Designing a minibinder against an EthD family reductase

The target was an EthD family reductase from Actinomycetes, possibly a single domain of the protein.

Target sequence: MPKIIAMFKFRDDKPYEECREHWKTVHSEVVTRSLPECRRYIQNVGVRVRSKAWEYDGVAELWFDDMDAIRRSFEGSRADELRADELNFADMSSSTWMIVNENEVFPGPGTAGTSA

Starting 75-residue binder: MTDIEILNRAVAASVELMKAGEFDRAEEYARAAAEVLEDHKGSFRQGIKLKYIFRIKDGDDEAYERFERVVRAIQ

A model of the two together, with the target as the first chain:
Amino acid sequence: MPKIIAMFKFRDDKPYEECREHWKTVHSEVVTRSLPECRRYIQNVGVRVRSKAWEYDGVAELWFDDMDAIRRSFEGSRADELRADELNFADMSSSTWMIVNENEVFPGPGTAGTSA
Amino acid sequence: MTDIEILNRAVAASVELMKAGEFDRAEEYARAAAEVLEDHKGSFRQGIKLKYIFRIKDGDDEAYERFERVVRAIQ
């Protein structure tokens, strides 16, 4: 199951909390209706560690069944609304992404209680 | 026409030119559109990448280079 990892900085001409709230609420709804083939969507924000300045403010993870699902999701017009909404919170000049396959070496805490 | 409408049309037009094999025209168009799109160049680049990259076969370096020339024209 391939995953898109996308990384970006929030707009620097808006308050951080405004960008974070838009991403968390409004953009989440845009993703839900724009990417019906996305199986799992996780939003990650940087945790403050002393005065460390992270290169990115947000890291999104989006899971799809296969590469064809990714292609269908982004080559069509549904991606237009997604792109438009990104402008409300993200500096897309800083944006980068990669498509990855996971190798789960061991289950995380949320799966530790399963009989897997 | 809003900045968002201009952006989405620029993405679509660049992609259609590349799909038609007109990479020189796509590069020229993308360069001109980038001058109008000031603060949206990043979104323009990412938009054409996501819409087009899956049409390039793995290992086809020449096709990838033609595509990348269009992306690089967005400055």

The site combined hydrophobic target residues (M67, I70, F74, L87, M92, W97, I99) with charged ones such as E75, D80 and R83. The binder faced it with helices 1 and 3. Nothing was measured in a lab: every structure and every effect on binding was computed. Mutations always refer to the binder, and each mutant was compared with its parent, the best design up to that point.

Mutant 1 was L7I/L50Y. L7 in helix 1 had rested against target R83 and L87, and L50 in helix 3 against target F74 and W97. Per the model, binding moved downward. Y50 kept the leucine's partners, but I7 only grazed its own, and binder V11 lost contact with target R83. Looser packing along helix 1 may have been responsible, though the tyrosine could also have contributed.

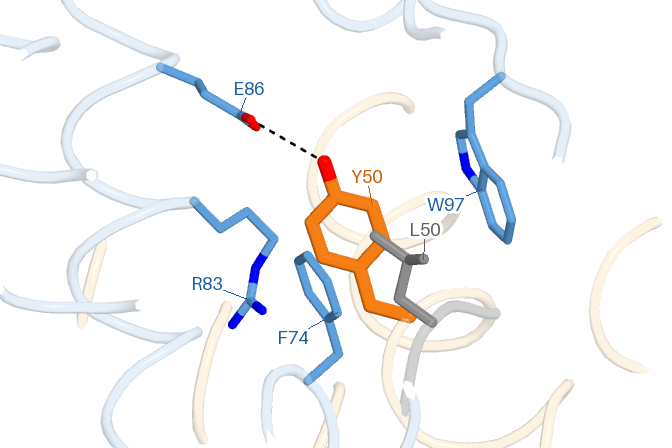
L50Y beside target F74, R83, E86 and W97, with the old side chain gray, the new one orange and target residues blue. Only one of the repeated predictions is pictured each time, with dashes for its possible hydrogen bonds; the description keeps to bonds found in a majority of the models.

Mutant 2 was K57L, at a loop lysine with no lasting target contact. All told, it was predicted to bind much more weakly, and the binder could not be placed reliably. The contacts did not explain this; a greasy side chain may have suited the loop poorly.

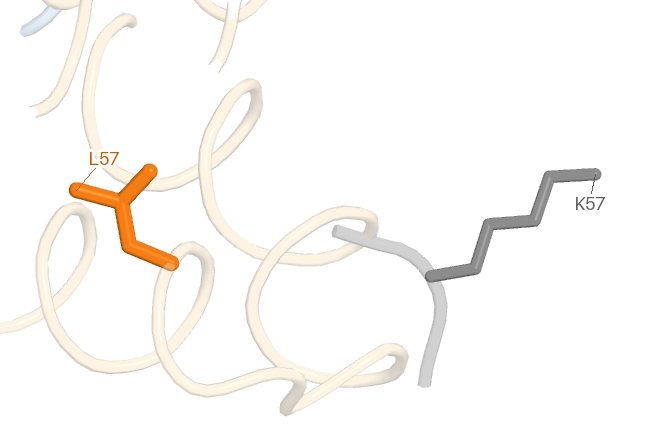
K57L overlaid on the parent's pose, with no target residue near enough to draw.

Mutant 3 was N8R/G42W. N8 in helix 1 had lain against target D80 and hydrogen-bonded to R83, while G42 in helix 3 had skimmed target M92 and S93. The complex was expected to form far less readily, and its arrangement was uncertain. Arginine might have been repelled by target R83, or tryptophan might have been too bulky.

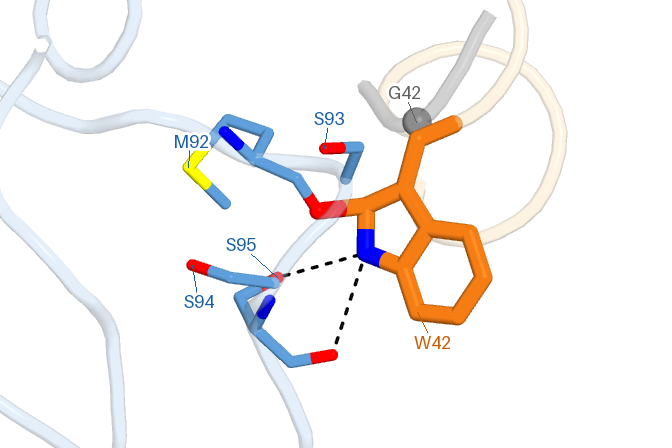
G42W with target M92, S93, S94 and S95.

Mutant 4 was G42K/Q46F. Besides the glycine near target M92 and S93, it replaced a helix 3 glutamine that touched target M92 and hydrogen-bonded to W97 and the S95 backbone. It showed greatly reduced predicted binding, with no dependable binding mode. A phenylalanine side chain cannot make those hydrogen bonds, a plausible cost, although the lysine may also have interfered.

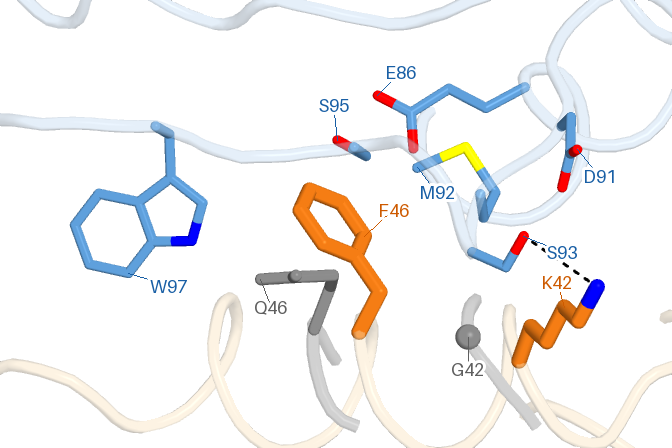
Q46F and G42K with target E86, D91, M92, S93, S95 and W97.

Mutant 5 was G42H/F54V. G42 had brushed target M92 and S93, and F54 in helix 3 had nestled among target M67, I70, R71 and I99. The pair strongly disfavored modelled binding and left the docking unresolved. Valine was probably too short to fill that largely hydrophobic patch, but its effect could not be separated from the histidine's.

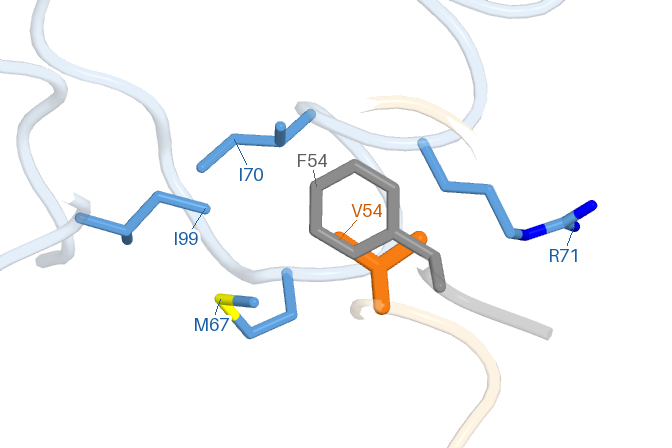
F54V with target M67, I70, R71 and I99.

Mutant 6 was N8D/G47M. N8 had contacted target D80 and R83, and G47 in helix 3 had lightly touched R83. In silico, affinity declined steeply, and no trustworthy complex emerged. Aspartate may have been repelled by target D80, or methionine may have crowded the helix's approach.

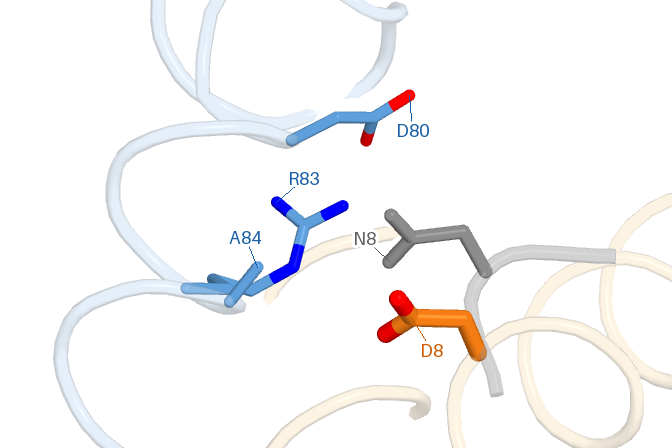
N8D with target D80, R83 and A84.

Mutant 7 was L37P, at a loop position with no persistent target contact. Per the model, binding moved upward, and this became the parent. P37 also stayed off the target, but binder S43 now met target L87, and binder Q46 hydrogen-bonded to target E86 instead of the S95 backbone. Binder L7 and N8 lost their packing against target R83 and D80, respectively. Proline restricts the backbone, so it may have stiffened the loop and adjusted how helix 3 sat.

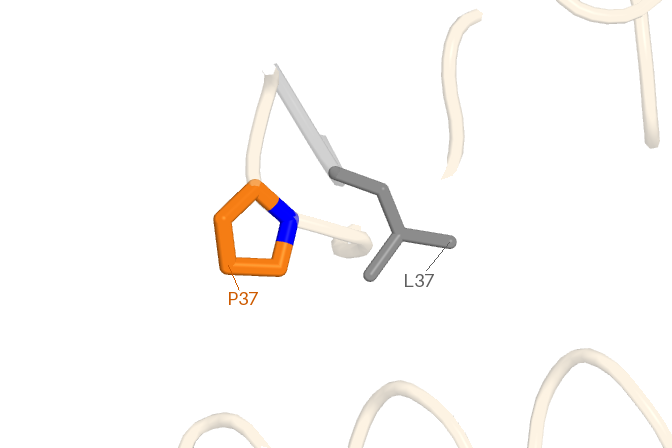
L37P, with no target residue close enough to draw.

Mutant 8 was L7A/K51N. L7 by now only grazed target L87. K51 in helix 3 had leaned on target E75, hydrogen-bonded to the G76 backbone and formed a salt bridge with D80, despite the like charge of R83 nearby. All told, predicted binding was far weaker, with no settled pose. Short, neutral asparagine could not replace the salt bridge, a likely cause, though alanine may also have loosened helix 1.

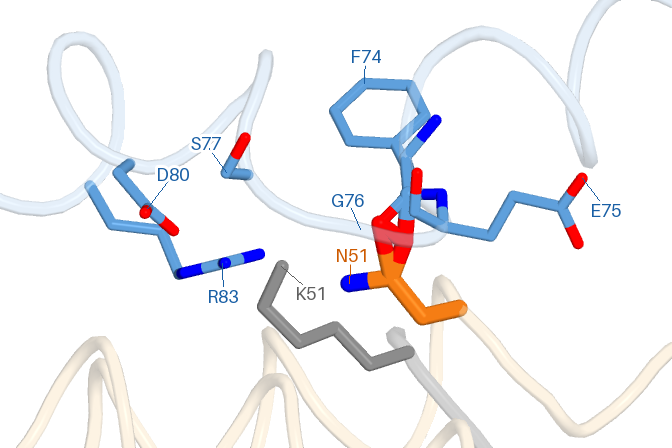
K51N with target F74, E75, G76, S77, D80 and R83.

Mutant 9 was N8Q/F54D. N8 had hydrogen-bonded to target R83, and F54 had covered target M67, I70, R71 and I99. The complex was predicted to form much less readily, and its geometry was unclear. Burying a carboxylate against hydrophobic side chains is costly, so aspartate seemed the likelier cause, although the longer amide at position 8 was not tested alone.

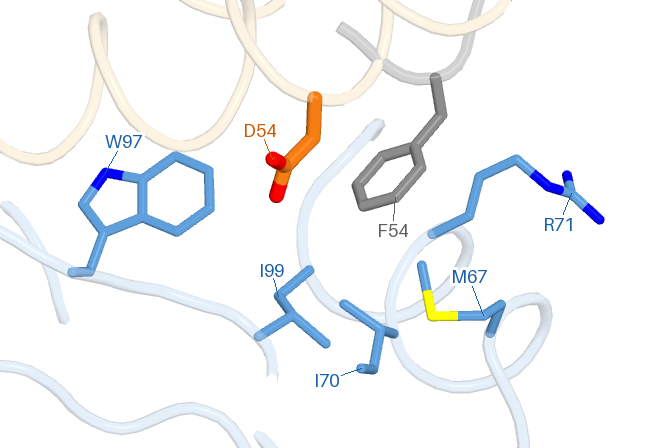
F54D overlaid on the parent's pose, with target M67, I70, R71, W97 and I99.

Mutant 10 was I53F, at a helix 3 residue without steady target contact. It showed reduced computed binding. Yet F53 reached target W97, and binder N8 regained its packing against target D80. The contacts therefore did not explain the decline: touching more of the target was no guarantee of a better prediction.

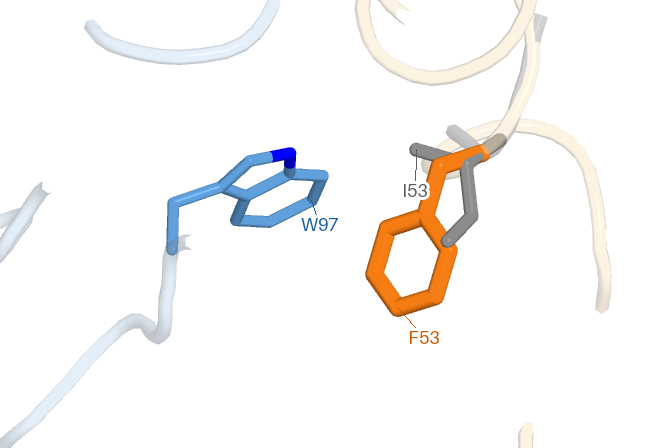
I53F with target W97.

Mutant 11 was V11D/F54K. V11 in helix 1 had lain against target R83, and F54 against target M67, I70, R71 and I99. Together the mutations strongly disfavored predicted binding, and no convincing complex was found. Both put charge in place of nonpolar packing. Like valine and aspartate before it, lysine probably could not substitute for the ring at position 54.

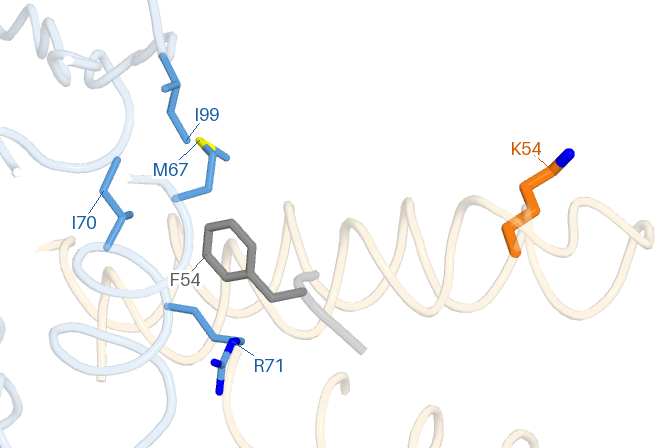
F54K overlaid on the parent's pose, with target M67, I70, R71 and I99.

Mutant 12 was R55I. In the parent, this helix 3 arginine formed a salt bridge with target E75. In silico, affinity fell far below the parent's. I55 made no lasting contact, and binder Q46 lost its hydrogen bond to target E86, while binder S43 gained hydrogen bonding to target R83. As a lone mutation, it suggested that the charge pairing with E75 mattered considerably.

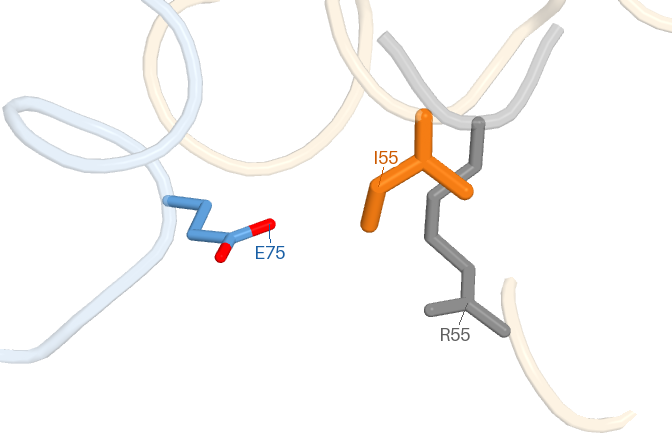
R55I with target E75.

Mutant 13 was H40Y/F67M. H40 in helix 3 had rested on target L87, while F67 in helix 4 had no regular target contact. Per the model, binding moved upward, and the mutant became the parent. Y40 still met target L87, and binder M67 stayed off the interface. Binder D39 gained a salt bridge with target R11, and binder Q46 hydrogen-bonded to target W97 rather than E86. Either mutation might have helped by subtly reseating the binder.

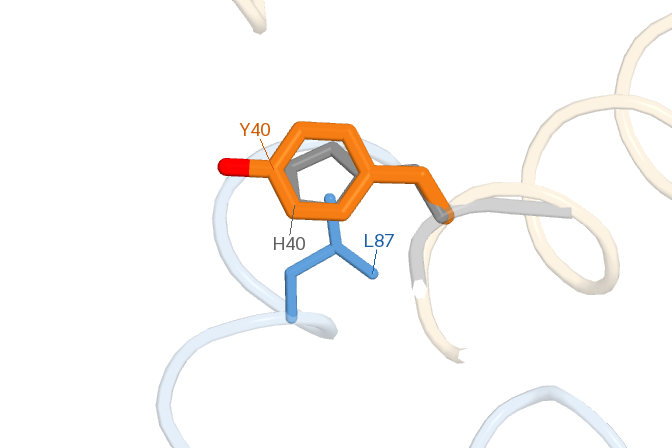
H40Y with target L87.

Mutant 14 was N8E/G42L. N8 had hydrogen-bonded to target R83, and G42 had lain at the edge of target M92 and S93. All told, it was expected to bind far more weakly, and no credible pose was obtained. Every replacement at either position had now fared badly, suggesting tight constraints on size or polarity, but each had come with another mutation.

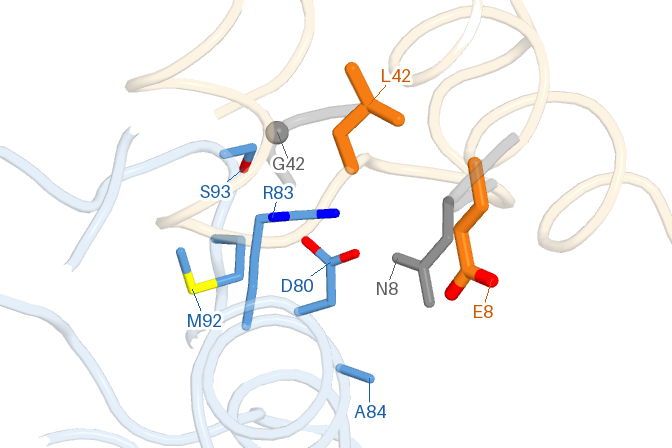
N8E and G42L overlaid on the parent's pose, with target D80, R83, A84, M92 and S93.

Mutant 15 was Y40H/L50R, which restored the original histidine. Y40 had touched target L87, and L50 target F74 and W97. The complex was predicted to form more readily, making this the parent. H40 kept the L87 contact. R50 gave up W97 but still lay against F74 and formed a salt bridge with target E86. Binder S43, Q46 and K51 gained contacts with target R83, M92 and the E75 backbone, respectively, while binder D39 lost its salt bridge. Arginine plausibly suited this spot because its aliphatic stem can pack while its tip pairs with an acid, though the reversion may have shared the credit.

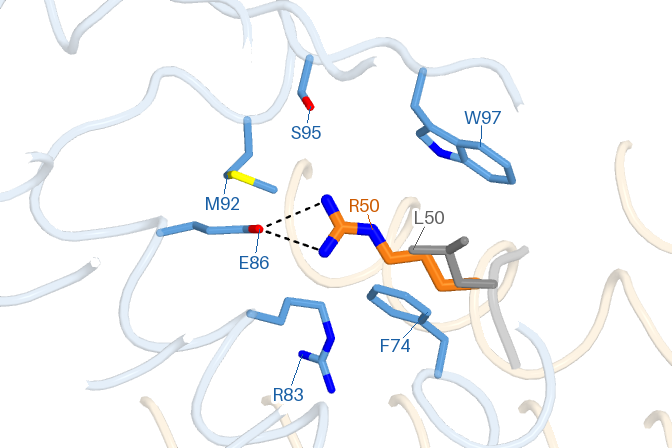
L50R with target F74, R83, E86, M92, S95 and W97.

Mutant 16 was A63T/E68M, at helix 4 positions with no sustained target contact. It showed essentially unchanged predicted binding and was not carried forward. Neither new side chain engaged the target, which probably explained the indifference.

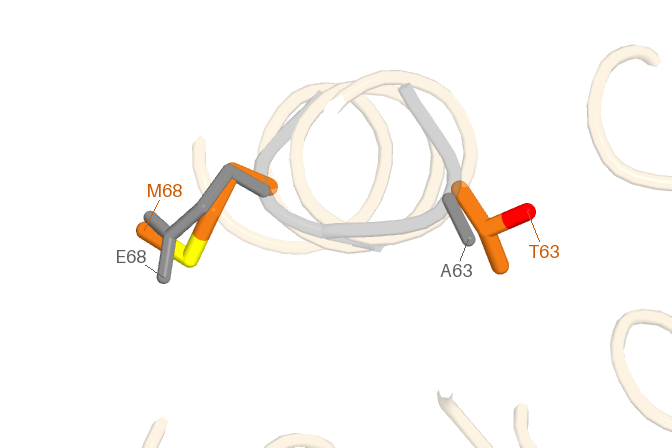
A63T and E68M, with no target residue near enough to draw.

Mutant 17 was Q46A/G47A. Q46 had touched target M92 and hydrogen-bonded to W97 and the S95 backbone, while G47 had skimmed target R83. The pair strongly disfavored computed binding. A46 scarcely reached M92 and lost the hydrogen bonds. A47 pressed against R83 and binder S43 met target M92, but S43 lost its bond to R83, and binder N8 and K51 lost contacts with target D80 and the E75 backbone. Removing the amide, adding a methyl group in a tight space, or both may have been to blame.

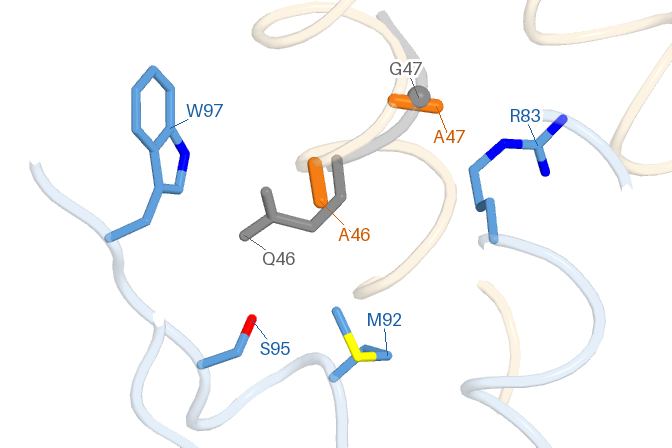
Q46A and G47A with target R83, M92, S95 and W97.

The best design was mutant 15, which carried L37P/L50R/F67M. It had a confidently modelled interface and was predicted to bind far better than the start.

Final sequence: MTDIEILNRAVAASVELMKAGEFDRAEEYARAAAEVPEDHKGSFRQGIKRKYIFRIKDGDDEAYERMERVVRAIQ

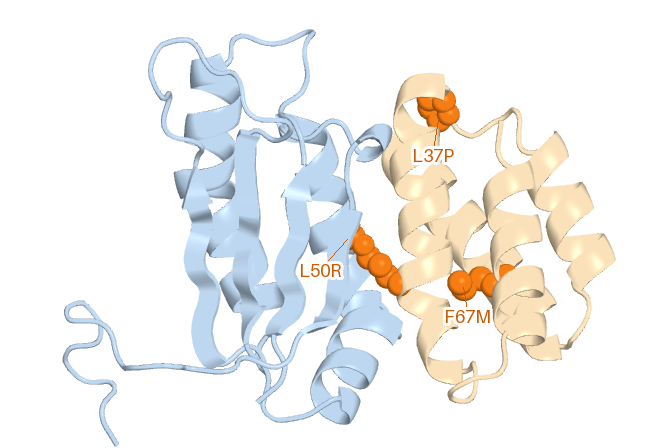
The whole final complex, with the target pale blue, the binder pale orange and side chains that differ from the start as orange spheres.

The predictions favored an interface centered on helix 3. They favored a large hydrophobic ring at binder position 54 against target M67, I70, R71 and I99, with isoleucine at 53 beside target W97. Long, positive side chains suited the target's acids: binder R50 with E86, K51 with D80 and, judging from its replacement, R55 with E75. Polar binder residues supplied hydrogen bonds, Q46 to target S95 and W97, and N8 and S43 to target R83. Binder I4, V11 and H40 added packing against target A84, R83 and L87, respectively. Away from the interface, proline was favored at binder position 37.

The predictions argued against R55I, K57L and I53F, each tested alone. With less certainty, because the mutations came in pairs, they also argued against small or charged residues at binder position 54, enlarging G42 or G47, and replacing N8, Q46 or K51.